The target was the bacterial UPF0102 protein AUJ75_00575: MHNTGKGRFGEAVAVRFLKKRGYSILNKNYRCRFGEMDIIAREGATLCFIEVKFRYDTRYGLPEESITPKKIFRLYKIADYYLSYNGLADISCRFDVVSIMKNEKGLLDIKVIKEAF

The starting binder was a nanobody (VHH) of 123 residues: QVQLQESGGGLVQAGGSLRLTCALSERLSDSWTMGWFRQPPGKEREFVASLVLRFGYIHYTDSVKGRFTISRDNAENTLYLQMNSLKTEDTAVYYCAAARGAGALEPEDVDYWGQGTQVTVSS

The predicted pose of the binder on its target:
Amino acid sequence: MHNTGKGRFGEAVAVRFLKKRGYSILNKNYRCRFGEMDIIAREGATLCFIEVKFRYDTRYGLPEESITPKKIFRLYKIADYYLSYNGLADISCRFDVVSIMKNEKGLLDIKVIKEAF
Amino acid sequence: QVQLQESGGGLVQAGGSLRLTCALSERLSDSWTMGWFRQPPGKEREFVASLVLRFGYIHYTDSVKGRFTISRDNAENTLYLQMNSLKTEDTAVYYCAAARGAGALEPEDVDYWGQGTQVTVSS
């Protein structure tokens, strides 16, 4: 509950980028008793649960940091709760990552990694 | 009440393969997680693999990654564990497990256990 300022910028960047890529945003910072989901959106018929990751580029450009299994299970609990609460059975679901990398020059490189987990 | 029955265990040489089968007495809805645990001699039951039915997410313990494959057959109401490149440290009683909900498969949260099947890997 204490991340109200954290990711505010990254989330706003991700939402703008996703909209340009044809996503329809349904929720931002969805919260339930199991935790928080950064973005819930629809891409066509697919319901997408989206984690936003913000990192700084290094000289080599580090690989995308993996989400730990513990966090993945928590995100799945949140998604399962969302689907049950909204009565959404048999819907196509996907878990995506929006990776935002700020390089040493201050420029943003934004990627959507579909089915990241 | 759901009943789980394992089969396919036995004695196998190191480097060999076995396929464990878990037959379920009834079909489970997508709101379940299924998996495999094992109990090596003299040790506590430990996690091996899980499958979150709703999302198809599969998780393996590190020591079996690349060697074991969990899968299911909805039509046959069956969970499988394909075990390749077996090592002596894989020797254990293997248990099928099912827990309600999506999430990590923890022993204390398991709703149904199978009776277990012995896997013995000889050198």

The site centred on a helical stretch of the target, from P69 to L83, and the nearby strand residues C93 and F95. From the binder's CDR2, F55 lay against target Y76, A79, D80, L83, C93 and F95, and R54 formed a salt bridge with target D80. Binder V52, Y57 and H59 together covered target P69, I72, F73 and Y76. From CDR3, A102 met target Y76 and D80, and A104 met target F73.

All structures and binding effects here are computed estimates, which only experiments could confirm. Numbering is sequential along each chain and follows no antibody scheme. Each step made substitutions in the best binder so far, called the reference.

## Step 1: F55L, G103V

F55L with G103V left the nanobody far less likely to bind, by the model. Binder F55 had rested on a largely hydrophobic patch, while G103 had only grazed target F73 and K77. The variant had no reliable pose, so its contacts were unknown. Leucine may have covered the patch poorly, or valine may have crowded the helix.

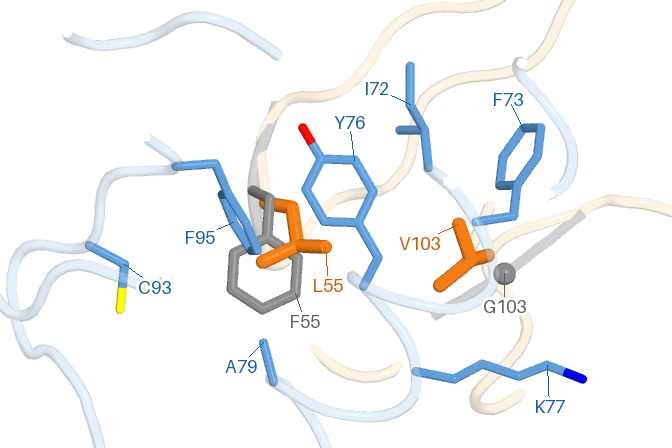
F55L and G103V laid onto the reference pose, with old side chains gray, new ones orange, and target residues, including F73, Y76 and F95, blue. Each close-up shows one of several predicted models, with close polar atoms joined by dashes; the discussion ignores those that don't recur across predictions.

## Step 2: V52E, F55L

Pairing V52E with F55L also made binding much less likely in the model. Binder V52 had sat against target F73, an unfavourable neighbour for a carboxylate. The pose again became uncertain, which cast suspicion on the shared F55L without separating it from its partners.

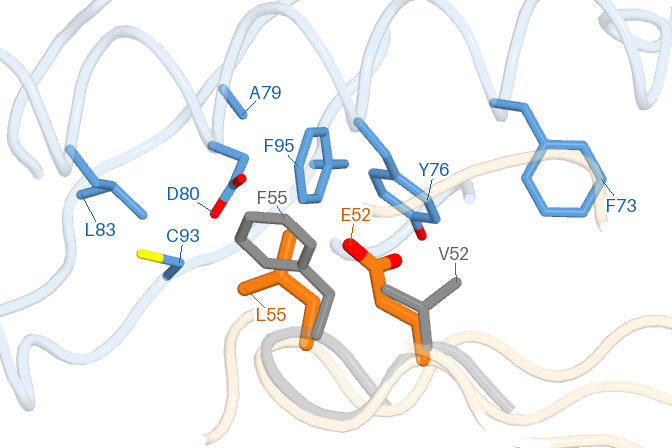
V52E and F55L laid onto the reference pose, near target F73, Y76 and F95.

## Step 3: F55Y, G101T, G103N, A104L

The model rated the combination of F55Y, G101T, G103N and A104L far less likely to bind. No dependable placement emerged. Tyrosine added a hydroxyl to a ring in mostly nonpolar surroundings, and the other substitutions enlarged small CDR3 residues near target F73, K77 and D80. Either burial of a polar group or crowding could explain the loss.

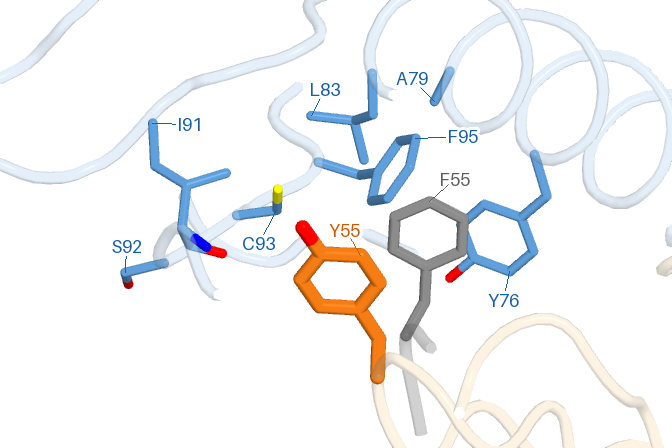
F55Y overlaid on the reference pose, among target Y76, L83, C93 and F95.

## Step 4: F55H, Y57S, G101N, G103S

With F55H, Y57S, G101N and G103S, the predicted chance of binding fell sharply. Binder Y57 had covered target I72, F73 and Y76, next to the patch occupied by binder F55. Smaller, more polar replacements probably gave up much of that hydrophobic contact, although the model offered no firm pose to show it.

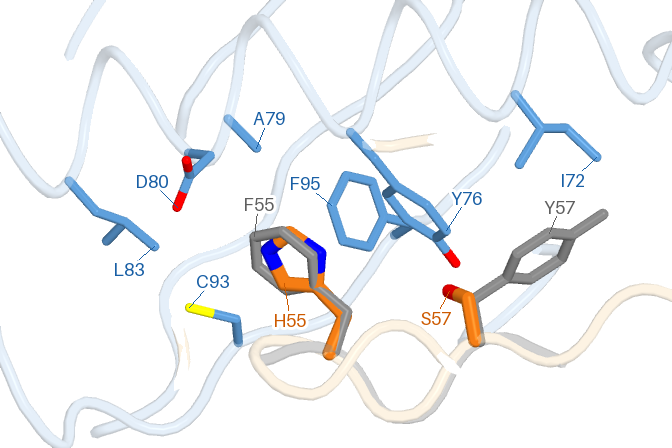
F55H and Y57S overlaid on the reference pose, beside target I72, Y76 and F95.

## Step 5: A102S, A104G

A102S with A104G made the nanobody more likely to bind, by the model, and both entered the reference. Binder S102 kept alanine's contact with target Y76 and formed hydrogen bonds to target D80 through its side chain and backbone. Binder G104 only brushed target F73, where alanine had packed. Elsewhere, binder V52 gained contact with target Y76, and binder F55 lost contact with target D80.

Serine offers a carboxylate a hydrogen bond donor with little added bulk, a plausible source of the gain. Glycine may also have helped the loop settle, and the two effects were not separated.

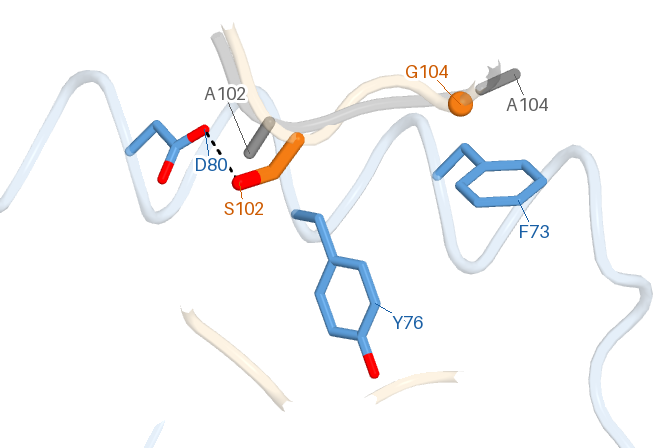
A102S and A104G with target F73, Y76 and D80.

## Step 6: R54S, F55V

After R54S and F55V, modelled binding was far less likely. Serine could not replace the salt bridge from binder R54 to target D80, and valine was probably too short to span target Y76, A79, L83 and F95 as phenylalanine had. The variant could not be placed with confidence.

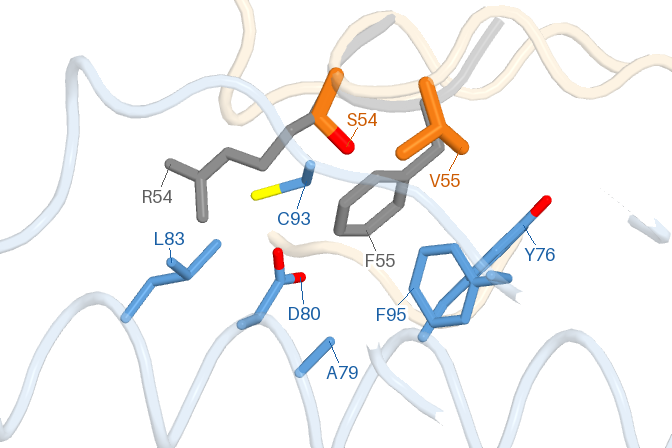
R54S and F55V set on the reference pose, near target Y76, D80 and F95.

## Step 7: F55I, Y57W, G101Y, S102V

The variant carrying F55I, Y57W, G101Y and S102V came out much less likely to bind in the prediction. Valine removed the hydroxyl that binder S102 had offered target D80, while both CDR2 residues flanking target Y76 changed shape. With so many changes and no settled pose, the cause stayed open.

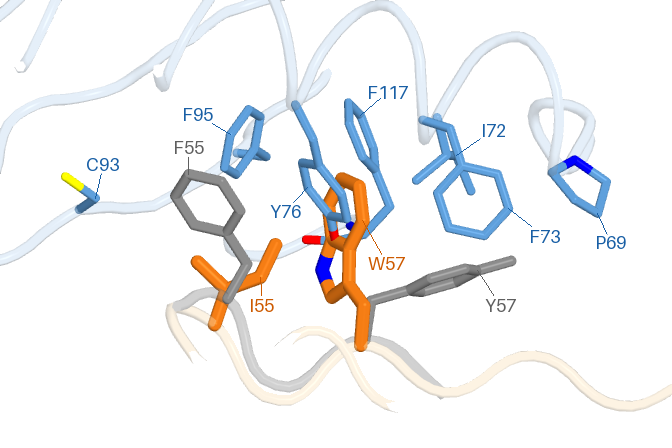
F55I and Y57W set on the reference pose, near target I72, F73, Y76 and F95.

## Step 8: Y57F, S102I

Y57F and S102I together greatly lowered the modelled likelihood of binding. The new contacts could not be read reliably. Phenylalanine preserved the ring that had met target I72, F73 and Y76, so the likelier culprit was isoleucine, a bulky nonpolar replacement for the serine bonded to target D80.

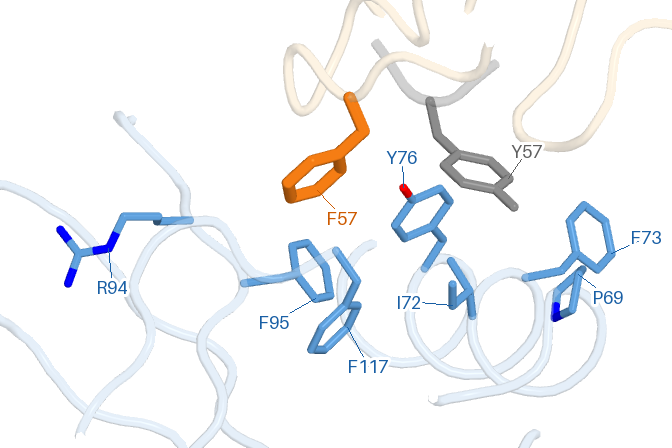
Y57F with target P69, I72, F73 and Y76.

## Step 9: S50D, S102T

By the model, S50D plus S102T was far less likely to bind. Binder S50 had lightly touched target F73, so aspartate would have brought charge close to an aromatic ring. Threonine retained a hydroxyl for target D80, but its extra methyl may not have fitted. No trustworthy pose was available to decide between these readings.

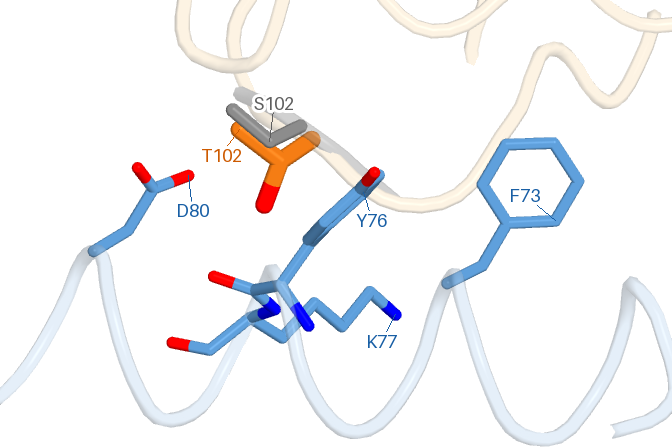
S102T laid onto the reference pose, by target F73, Y76, K77 and D80.

## Step 10: F55M, Y57M, H59W, G103Q

Introducing F55M, Y57M, H59W and G103Q made predicted binding much less likely. Flexible methionines replaced two flat rings, and tryptophan enlarged the binder residue resting on target P69 and F73. The pose became unclear, perhaps because CDR2 no longer matched the shape of the helix.

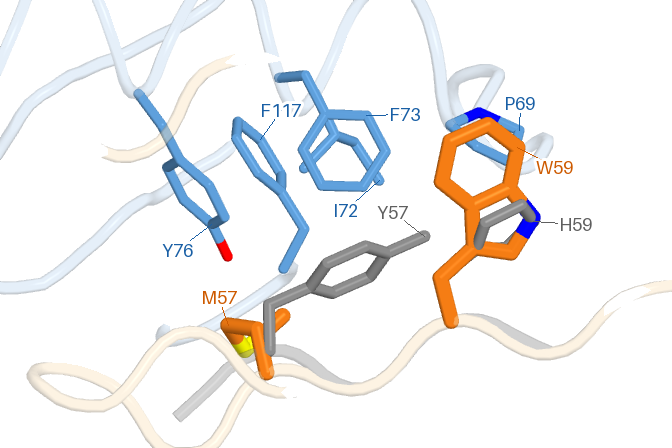
H59W and Y57M overlaid on the reference pose, by target P69, I72, F73 and Y76.

## Step 11: M34L, G56R

The model judged the design with M34L and G56R more likely to bind, and it became the reference. Neither position held a steady contact with the target before or after, so the contacts at this step did not explain the gain.

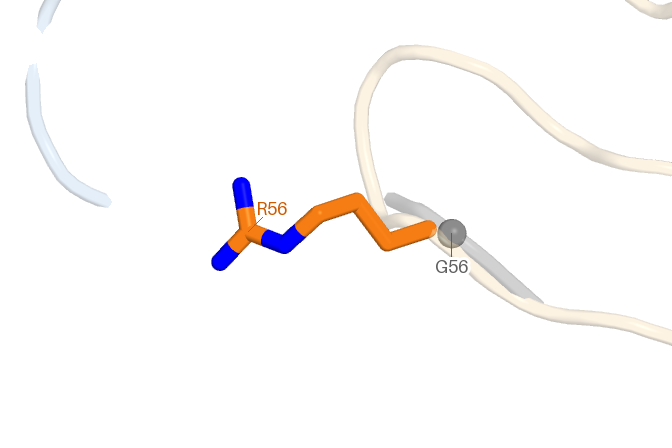
G56R, with no target residue close enough to draw.

## Step 12: I58K, D111E

I58K and D111E left the nanobody about as likely to bind as before, by the model, and the reference was unchanged. Neither the old nor the new side chains engaged the target consistently, in keeping with the neutral result.

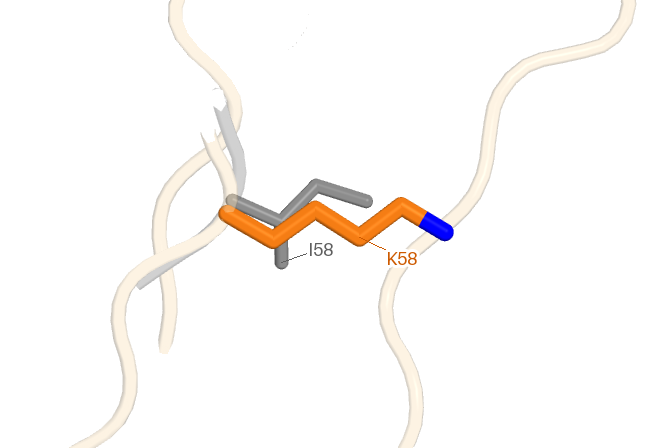
I58K, with no target residue near enough to show.

## Step 13: S102D, G104L

With S102D and G104L, the computed likelihood of binding dropped steeply. Aspartate would have faced target D80 with a like charge in place of serine's hydrogen bond donor, and leucine added bulk near target F73. Repulsion and crowding were both plausible, though the variant's position was unresolved.

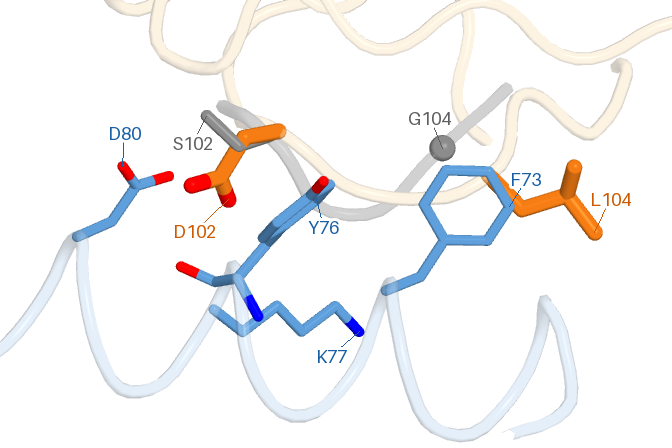
S102D and G104L set on the reference pose, by target F73, Y76, K77 and D80.

## Step 14: D30A, I58K, P107E, D111E

Combining D30A, I58K, P107E and D111E made binding more likely in the model, and all four were carried forward. None of these positions had a lasting target contact before or after, but binder R54 gained a hydrogen bond to the backbone of target A89.

Since I58K and D111E had been neutral in step 12, the gain probably involved D30A or P107E. Binder D30 had been near the like charge of target D90 in the starting design, so alanine may have eased repulsion, but that approach was not a steady feature of the reference.

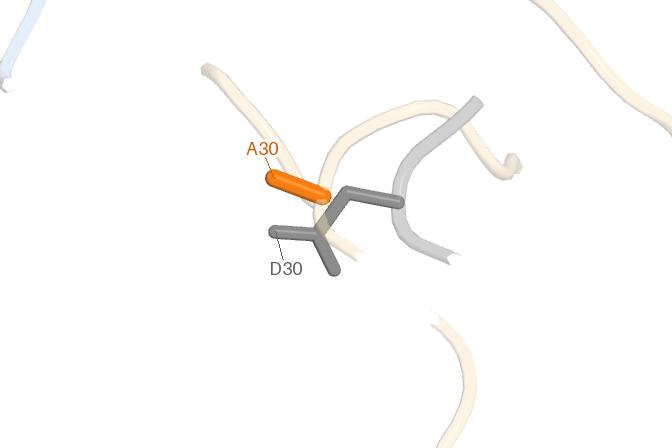
D30A, with no target residue within drawing range.

## Step 15: F55M, S102K

F55M with S102K gave a variant that the model found far less likely to bind. In the reference, binder F55 now lay against target F49, Y76, A79 and F95, an aromatic-rich setting that methionine may have filled poorly. Lysine could in principle pair with target D80, but may have been too long for serine's place. No convincing pose was found.

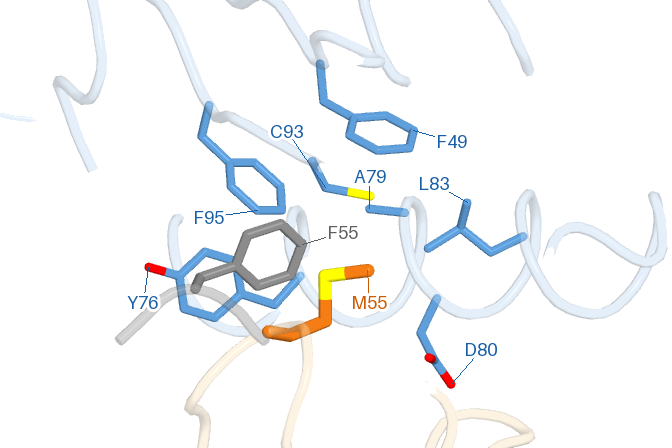
F55M among target F49, Y76, A79 and F95.

## Step 16: F55W, R56E

Substituting F55W and R56E made the design less likely to bind, by the model, and neither was kept. Binder W55 stayed on target Y76, A79 and F95, lost F49, reached L83 and C93, and hydrogen bonded to D80. Binder R56 had by now formed a salt bridge with target E115, whereas glutamate made no stable contact.

Nearby, binder R54 lost its contacts with target L83 and A89, and binder V52 moved from target Y76 to F73. The patch seemed able to hold a larger ring, but the shifted neighbours or the lost charge pair may have outweighed the new contacts.

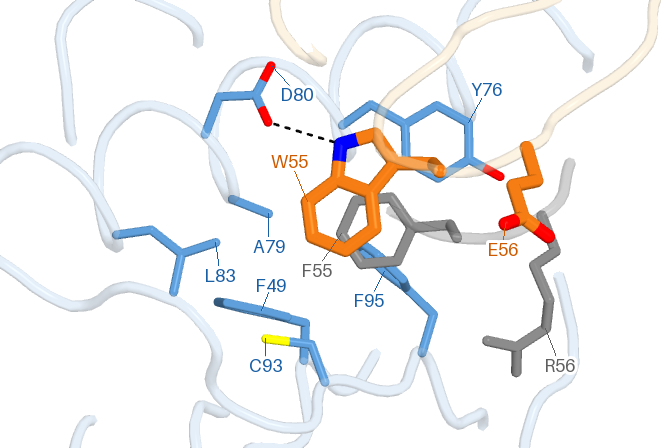
F55W and R56E with target F49, Y76, D80, L83 and F95.

## Step 17: S102F, G104A

S102F and G104A left predicted binding far less likely. The variant had no well-defined pose. Binder A104 had been accommodated in the starting design, which pointed to phenylalanine as the main problem: it removed the hydroxyl bonded to target D80 and demanded much more room beside target Y76.

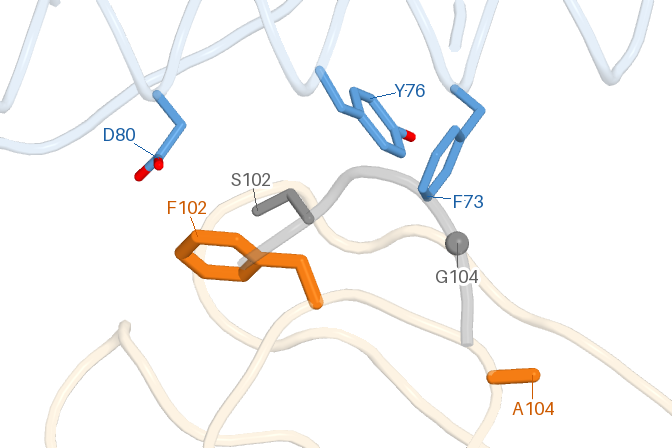
S102F and G104A with target F73, Y76 and D80.

## The final design and what the predictions favored

The best design was the reference from step 14: QVQLQESGGGLVQAGGSLRLTCALSERLSASWTLGWFRQPPGKEREFVASLVLRFRYKHYTDSVKGRFTISRDNAENTLYLQMNSLKTEDTAVYYCAAARGSGGLEEEDVEYWGQGTQVTVSS

It carried D30A, M34L, G56R, I58K, A102S, A104G, P107E and D111E. By the model it was far more likely to bind than the start, with moderate confidence in its predicted interface.

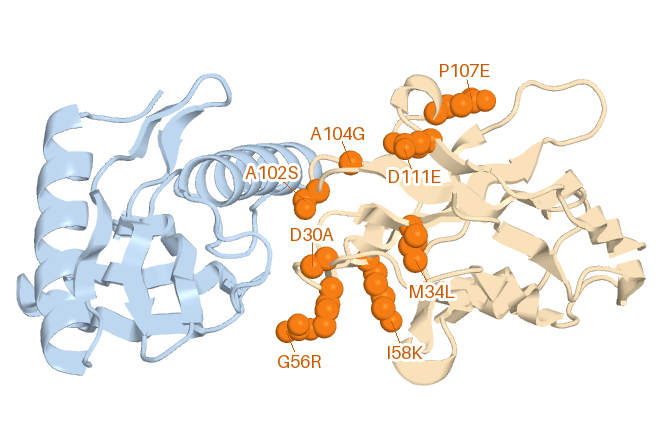
The whole final complex, with the target pale blue, the binder pale orange and the side chains that differ from the start as orange spheres.

The predictions favored an aromatic CDR2 surface, with binder F55 on target F49, Y76, A79 and F95, and binder Y57 and H59 around target F73, supported by binder V52 on target Y76. Polar contacts bordered it. Binder R54 and the small donor S102 both engaged target D80, and binder R56 paired with target E115.

The predictions disfavored variants that replaced binder F55, put anything larger than serine at 102, enlarged CDR3 positions 101, 103 or 104, or placed acidic residues at 50, 52 or 56. All these substitutions came in combinations, so the individual preferences remained inferences, best supported for phenylalanine at 55 and a small residue, preferably serine, at 102.